The starting design was a nanobody of 125 residues, set against a STAS/SEC14 domain-containing protein from Motiliproteus. Its three CDR loops all met a patch of target loops, strands and helical residues. The structures and outcomes here were computed rather than measured, each effect coming from a comparison of predicted interfaces.

Target sequence: MAITYTVKPLNQLIVVKYLGKNSDKGVISFFSELIDDPELDLHCDLLIDVTDAVVDAPESVERYTGLRRHWNSKWPQSSRIAVIAPLDLTYGMARMHIAYTGRSEEQYQVFRSAQEALAWLDQPASVLED

Starting nanobody: QVQLVESGGGSVQAGGSLRLSCAASGYIFSFRVVGWFRQAPGKEREGVAALRLRRGETYYADSVKGRFTVSLDNAKNTVYLQMNSLKPEDTALYYCAAADRAKDDTLAPENYDYWGQGTQVTVSA

The predicted pose of the binder on its target:
Amino acid sequence: MAITYTVKPLNQLIVVKYLGKNSDKGVISFFSELIDDPELDLHCDLLIDVTDAVVDAPESVERYTGLRRHWNSKWPQSSRIAVIAPLDLTYGMARMHIAYTGRSEEQYQVFRSAQEALAWLDQPASVLED
Amino acid sequence: QVQLVESGGGSVQAGGSLRLSCAASGYIFSFRVVGWFRQAPGKEREGVAALRLRRGETYYADSVKGRFTVSLDNAKNTVYLQMNSLKPEDTALYYCAAADRAKDDTLAPENYDYWGQGTQVTVSA
Repeated sequence: MAITYTVKPLNQLIVVKYLGKNSDKGVISFFSELIDDPELDLHCDLLIDVTDAVVDAPESVERYTGLRRHWNSKWPQSSRIAVIAPLDLTYGMARMHIAYTGRSEEQYQVFRSAQEALAWLDQPASVLED
Repeated sequence: QVQLVESGGGSVQAGGSLRLSCAASGYIFSFRVVGWFRQAPGKEREGVAALRLRRGETYYADSVKGRFTVSLDNAKNTVYLQMNSLKPEDTALYYCAAADRAKDDTLAPENYDYWGQGTQVTVSA
């Protein structure tokens, strides 16, 4: 799996990082398993870092419709989702996904830097340090 | 829409303790900061304590530092203000407040969006 995550329970944050190539099926499977994990406290914000993602072709956002419904039944509407996407292609793709999450811009935003994303989440920069 | 409800106020003698509770109609987690404020008769509302929920950082007015502790119990969806070594000058109407965005001055009332109706604390000599 080229997608990893880290839970920061004291910060009420889950950090997801894309590493290399990921198929649409792989991404959908990862997020479905994440939101179905009975050991996770889903009262968290989500930081998704796609800086190191490798994209060979544009993804179809329509494939995420099933994930959107399942996601919204389990992930709190009060949670914020921030995406770090420094490159134009991944930035554009992440912005297209907003409509498929069913979340407003107060709940879901895309940033080009980690610093901007963390500020929007009210997180300290140190949260990403090991 | 959003409702904050304080409880735990009352009368106590100087040196005593009280714990105030703040419950929300929705999840407390949804806010970025929760604060406690107080207003004595004839005085302006002043910040007492605040908690930045994502940072776990707490802030206190100098007048209460070391005596008051703000905390979150996420399982009970409640923020507490533990008040120890109470003094007559702590007598006031105490308010819980919350904000959707954190700002630099966490003890400034103008930075808060939602307010409870208050709970009275009276400390007798």

Numbering runs sequentially along each chain, without an antibody scheme. The nanobody's CDR1 lay against target His43, Cys44, Ser78 and Ser79. Arg32 of CDR1 and Arg54 of CDR2 paired with target Asp45, Arg52 of CDR2 paired with target Asp122, and CDR3 reached target Arg80. Each candidate was made by mutating the best nanobody so far, called the reference, and was compared with it.

The first candidate combined Leu53→Gln and Arg54→Lys in CDR2. Leu53 had grazed target Gln12, while Arg54 had a backbone hydrogen bond with target Asn11 and a salt bridge to Asp45. The pair was predicted to weaken binding. No reliable pose emerged, so the cause stayed unclear.

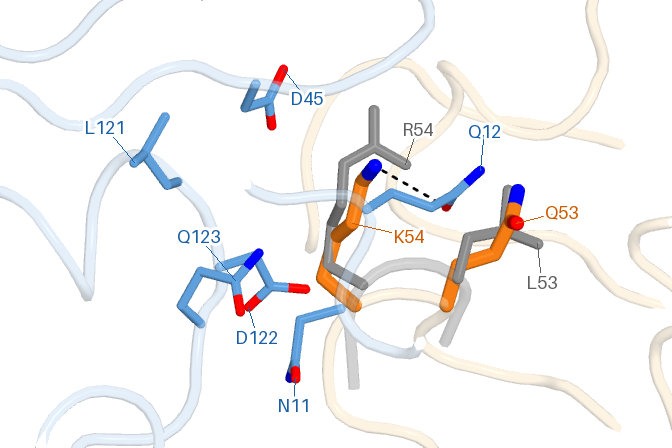
Arg54→Lys and Leu53→Gln near target Asn11, Gln12 and Asp45, with old side chains gray, new ones orange and target residues blue. Here and below, any dashes link polar atoms that lie close in one sampled model; only those that persist from model to model count as bonds in the text.

Next came Tyr27→Phe, Ser30→Ile, Arg32→Tyr and Arg52→Lys. Tyr27 and Ser30 had rested on target His43 and Ser78, and the arginines had paired with Asp45 and Asp122. Predicted binding weakened sharply, and the nanobody could not be placed with confidence. Tyrosine cannot form a salt bridge, making the lost charge at position 32 one suspect.

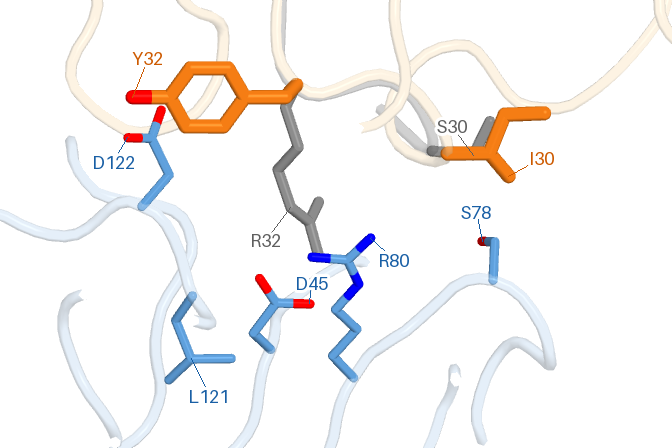
Arg32→Tyr and Ser30→Ile, overlaid on the reference pose near target Asp45, Ser78 and Arg80.

Tyr27→Ile and Arg55→Lys replaced a ring lying on target His43 and a CDR2 side chain lying along target Asp122 and Pro124. Together they were predicted to weaken binding greatly, with no dependable pose. Both swaps remove a flat group that can lie against a surface, which may have mattered.

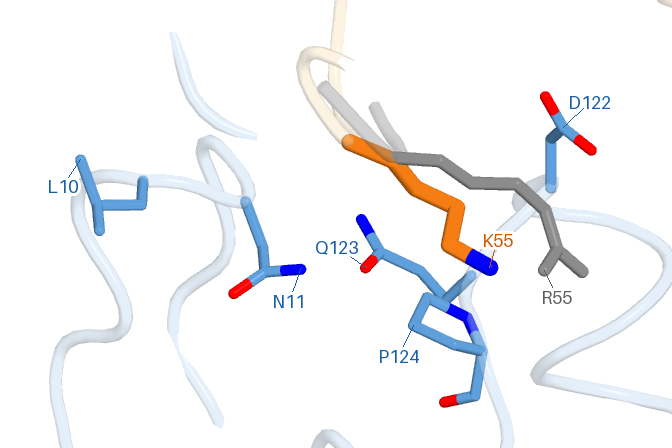
Arg55→Lys, overlaid on the reference pose near target Asp122, Gln123 and Pro124.

Another candidate carried Phe29→His, Ser30→Ala, Arg32→Lys and Asp100→Gly. Phe29 had nestled among target Gln12, His43, Cys44 and Ser79, with Ser30 on Ser78, Arg32 paired with Asp45, and Asp100 of CDR3 in a backbone hydrogen bond with Arg80. Weaker binding was predicted. The pose was uncertain, and no single mutation could be blamed.

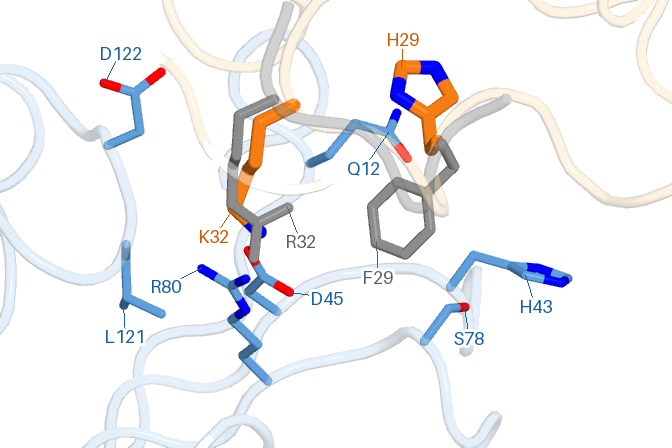
Arg32→Lys and Phe29→His near target Gln12, His43, Asp45 and Arg80.

Arg54→Lys was then paired with Asp100→Ile, changing residues that had bonded to target Asn11 and Asp45 and to Arg80, respectively. This was predicted to weaken binding, again without a settled pose. Isoleucine removed a negative charge near the target's arginine, a plausible cost.

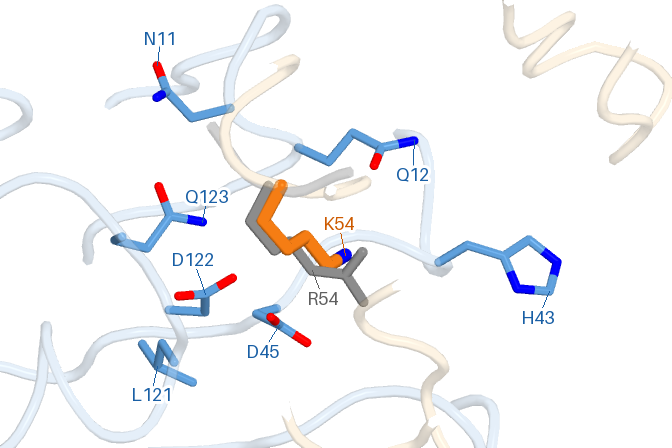
Arg54→Lys near target Asn11, Gln12 and Asp45.

Tyr27→Pro, Phe29→Tyr and Ser30→Gly reworked the CDR1 residues centered on target His43, Cys44 and Ser78, while Arg54→Lys changed a partner of Asp45. The set was predicted to strengthen binding and became the reference. Pro27 settled on target Ser78, which Gly30 only brushed. Tyr29 lay against His43, Cys44, Ser78 and Ser79 and hydrogen-bonded to Ser79, suggesting that a ring with a polar tip suits this site. Lys54 kept arginine's interactions. Elsewhere, Leu53 gained a backbone hydrogen bond with target Gln12, and Ala102 met target Asp122. The credit belonged to the whole group.

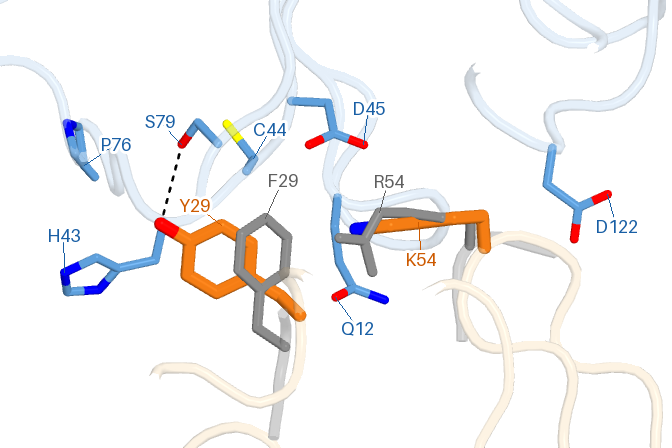
Phe29→Tyr and Arg54→Lys near target His43, Cys44, Asp45 and Ser79.

From there, Tyr29→His altered the ring bonded to target Ser79, and Lys54→Arg restored the original partner of Asp45. Binding was predicted to weaken. His29 hydrogen-bonded to target Ser78 and the backbone of His43 and Cys44, and Arg54 added a bond to Gln12. However, position 29 no longer reached Ser79, and the Leu53 and Ala102 contacts disappeared. The added hydrogen bonds apparently did not repay those losses.

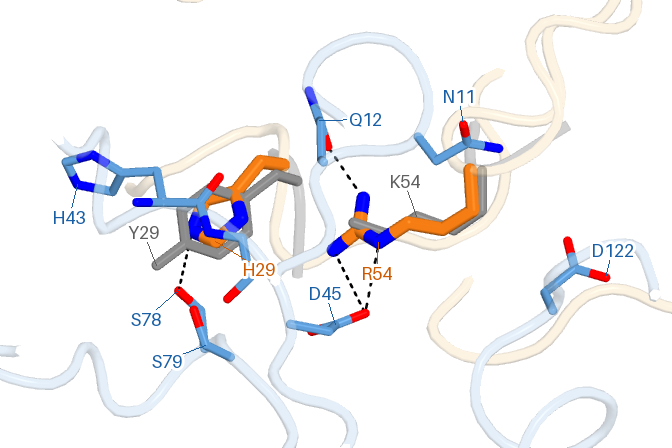
Tyr29→His and Lys54→Arg near target His43, Cys44, Asp45 and Ser79.

Tyr29→His was also tried with Pro27→Tyr, changing both CDR1 residues that leaned on target Ser78. This combination was predicted to weaken binding. Tyr27 covered target His43 and Ser78, but His29 shifted to Gln12. Leu53 and Lys54 lost their backbone hydrogen bonds, and Ala102 left target Asp122. The smaller ring may have seated the loop differently, with effects across the interface.

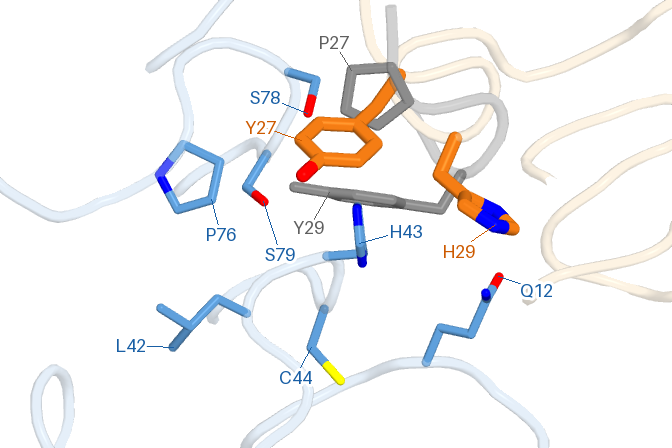
Tyr29→His and Pro27→Tyr near target Gln12, His43 and Ser78.

The next set was Tyr29→Phe, Arg32→Ser, Asp100→Leu and Arg101→Lys. Tyr29 had bonded to target Ser79, Arg32 to Asp45 and Asp100 to Arg80, while Arg101 only skimmed Arg80, Gln109 and Trp120. Much weaker binding was predicted, with no trustworthy pose. Removing a hydroxyl and two interface charges together probably cost too much polar complementarity.

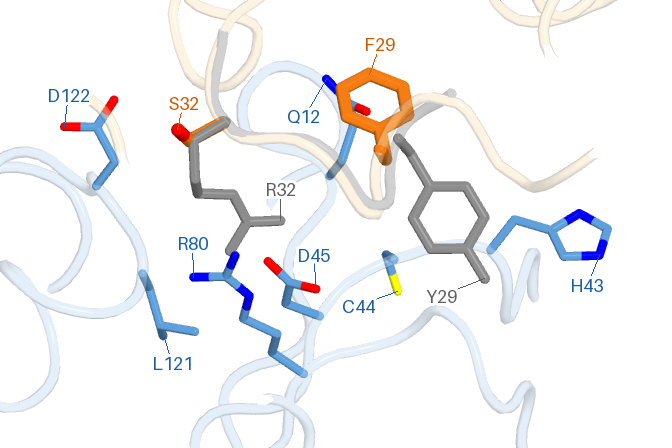
Tyr29→Phe and Arg32→Ser, overlaid on the reference pose near target His43, Asp45 and Arg80.

Tyr29→Ser, Arg52→Ile, Lys54→Gly and Asp100→Thr spanned all three loops, at residues touching target His43, Asp122, Asp45 and Arg80, respectively. They were predicted to weaken binding severely, and the docking was unresolved. Neither new CDR2 residue could pair with an aspartate, which likely contributed.

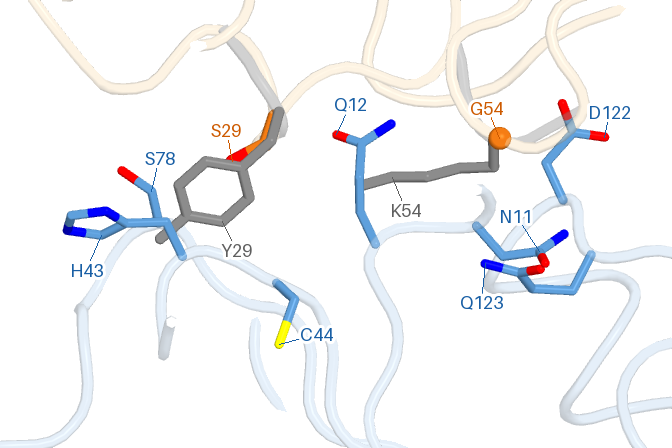
Tyr29→Ser and Lys54→Gly, overlaid on the reference pose near target Asn11, Gln12 and His43.

Pro27→Phe and Gly30→Arg, both beside target Ser78, came with Arg32→Asp and Lys54→Thr, which replaced the partners of target Asp45. A large weakening of binding was predicted, and no convincing pose remained. In the earlier arrangement, Asp45 would have faced a negative charge in place of its positive partners, a likely source of repulsion.

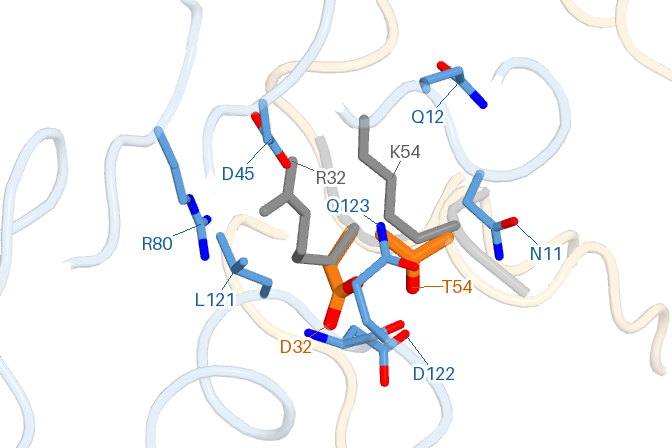
Lys54→Thr and Arg32→Asp, overlaid on the reference pose near target Asn11, Asp45 and Arg80.

Lys54→Ser changed a residue bonded to target Asn11 and Asp45, and Ala102→His changed one resting on target Asp122. Predicted binding became far weaker, with the pose uncertain. Serine cannot supply the salt bridge, and histidine may have crowded the space alanine occupied.

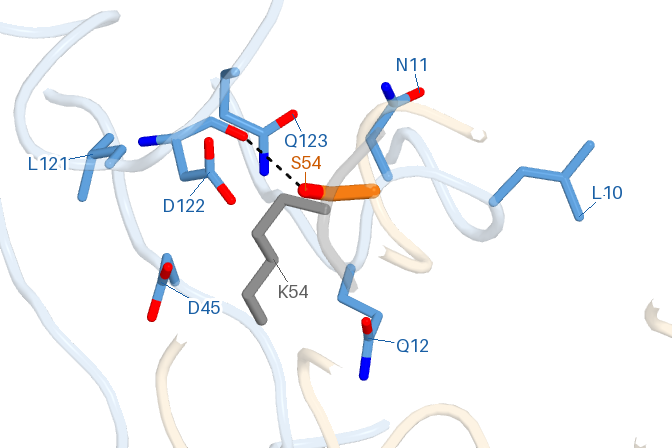
Lys54→Ser near target Asn11, Gln12 and Asp45.

Leu53→Gln returned, now with Gly56→Gln. Leu53 had a backbone hydrogen bond with target Gln12, and Gly56 had no lasting contact. The two were predicted to strengthen binding and were carried forward. Gln53 hydrogen-bonded to target Gln12, Gln56 reached Leu10, and Lys54 now also lay against Gln12. Glutamine offers a polar tip on a short nonpolar stem, which plausibly suited both sites. Gln53 had also been in the first candidate, so its value may depend on the surrounding sequence.

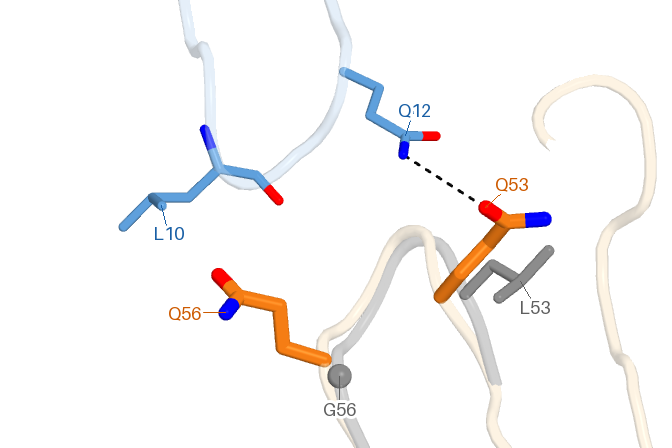
Leu53→Gln and Gly56→Gln near target Leu10 and Gln12.

Gly30→Arg and Arg101→Asn followed, at residues only lightly touching the target, the first at Ser78 and the second at Arg80, Gln109 and Trp120. Stronger binding was predicted, and this candidate became the reference. Arg30 still only grazed Ser78, whereas Asn101 hydrogen-bonded to Arg80. Replacing a positive charge near the target's arginine with a neutral acceptor is an appealing explanation, but the mutations were not separated.

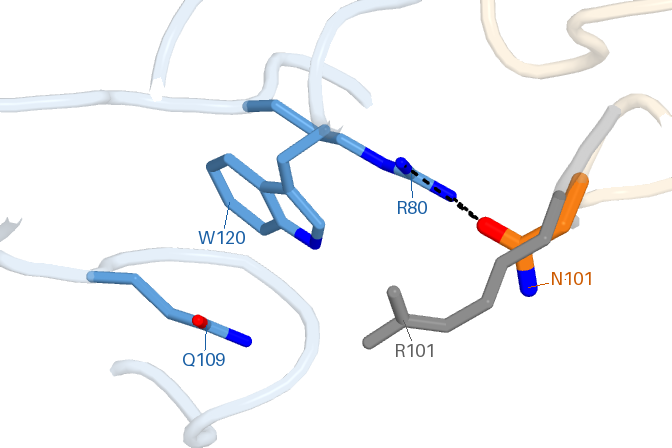
Arg101→Asn near target Arg80, Gln109 and Trp120.

Tyr29→Ser and Gln53→Asn shortened the ring spanning target His43 to Ser79 and the amide bonded to Gln12. They were predicted to weaken binding. Asn53 kept its hydrogen bond, and Ser29 bonded to the backbone of target His43, which Pro27 now also touched. Position 29 lost Cys44, Ser78 and Ser79, however, and Lys54 no longer lay against Gln12. Serine was probably too small to fill the site.

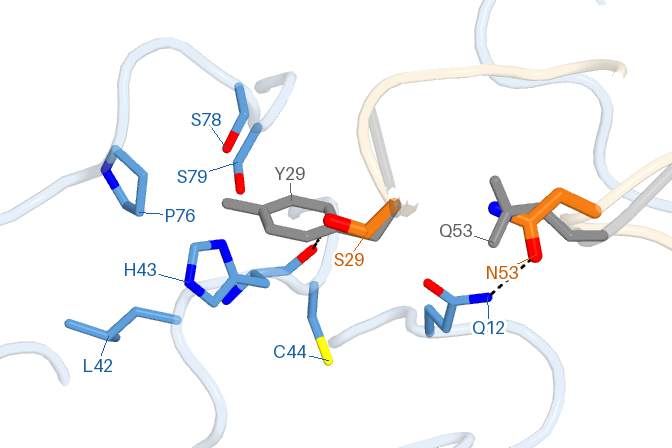
Tyr29→Ser and Gln53→Asn near target Gln12, His43, Cys44 and Ser79.

Tyr29→Asn changed the same ring, alongside Arg55→Asn. By this stage Arg55 both lay along target Asp122 and Pro124 and hydrogen-bonded to the backbone of Gln123. The pair was predicted to weaken binding greatly and gave no credible pose. Asparagine may have lacked the reach for either site.

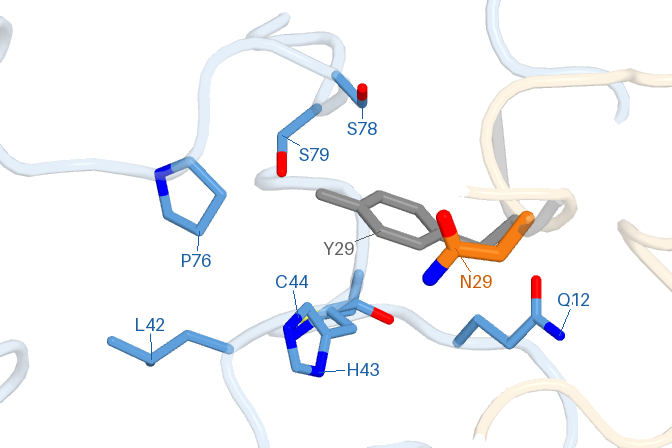
Tyr29→Asn, overlaid on the reference pose near target His43, Cys44, Ser78 and Ser79.

Lys54→Gln with Arg55→Asn replaced neighbors that had engaged target Asn11, Gln12 and Asp45 on one side and Asp122, Gln123 and Pro124 on the other. Far weaker binding was predicted, with no clear placement. Neutral amides seemed poor substitutes for positive charges beside the target's aspartates.

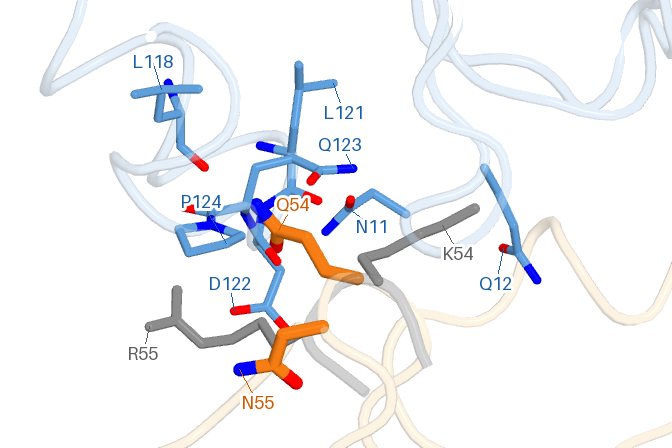
Lys54→Gln and Arg55→Asn, overlaid on the reference pose near target Asn11, Gln12, Asp122 and Pro124.

Tyr29→Asp and Asn101→Gly altered the residues hydrogen-bonded to target Ser79 and Arg80. This was predicted to weaken binding by a wide margin. Asp29 kept only a hydrogen bond to target Ser78, and Gly101 made no lasting contact. Arg30 settled onto Ser78, but that apparently could not replace the ring's packing and the bond to Arg80.

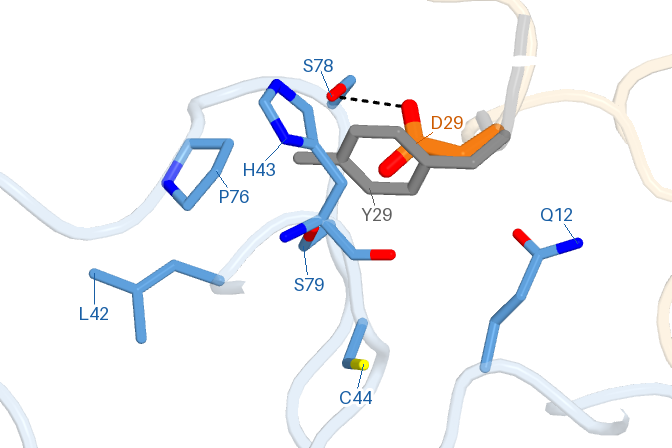
Tyr29→Asp near target His43, Cys44, Ser78 and Ser79.

The best design overall was the reference formed by adding Gly30→Arg and Arg101→Asn. Relative to the start, it carried Tyr27→Pro, Phe29→Tyr, Ser30→Arg, Leu53→Gln, Arg54→Lys, Gly56→Gln and Arg101→Asn. It was predicted to bind far more strongly, with a confidently modelled interface.

Final nanobody: QVQLVESGGGSVQAGGSLRLSCAASGPIYRFRVVGWFRQAPGKEREGVAALRQKRQETYYADSVKGRFTVSLDNAKNTVYLQMNSLKPEDTALYYCAAADNAKDDTLAPENYDYWGQGTQVTVSA

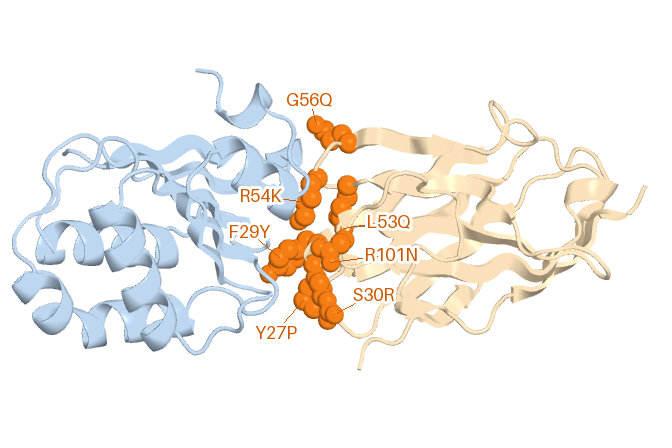
The whole final complex, with the target pale blue, the nanobody pale orange and side chains that differ from the start as orange spheres.

For this target, the predictions favored long, positively charged binder side chains facing its aspartates: Arg32 and Lys54 at Asp45, Arg52 at Asp122, and Arg55 along Asp122 to Pro124. They favored tyrosine at binder position 29, covering target His43, Cys44, Ser78 and Ser79, with a compact proline at 27. Glutamines at binder positions 53 and 56 suited target Gln12 and Leu10, while the acidic Asp100 and neutral, polar Asn101 suited target Arg80.

The changes to avoid were a smaller residue at binder position 29, loss of positive charge at 32, 52, 54 or 55, and replacement of Asp100. Every candidate containing one of these was predicted to bind more weakly, though mutations always came in groups, so the advice rests on recurring patterns rather than isolated effects.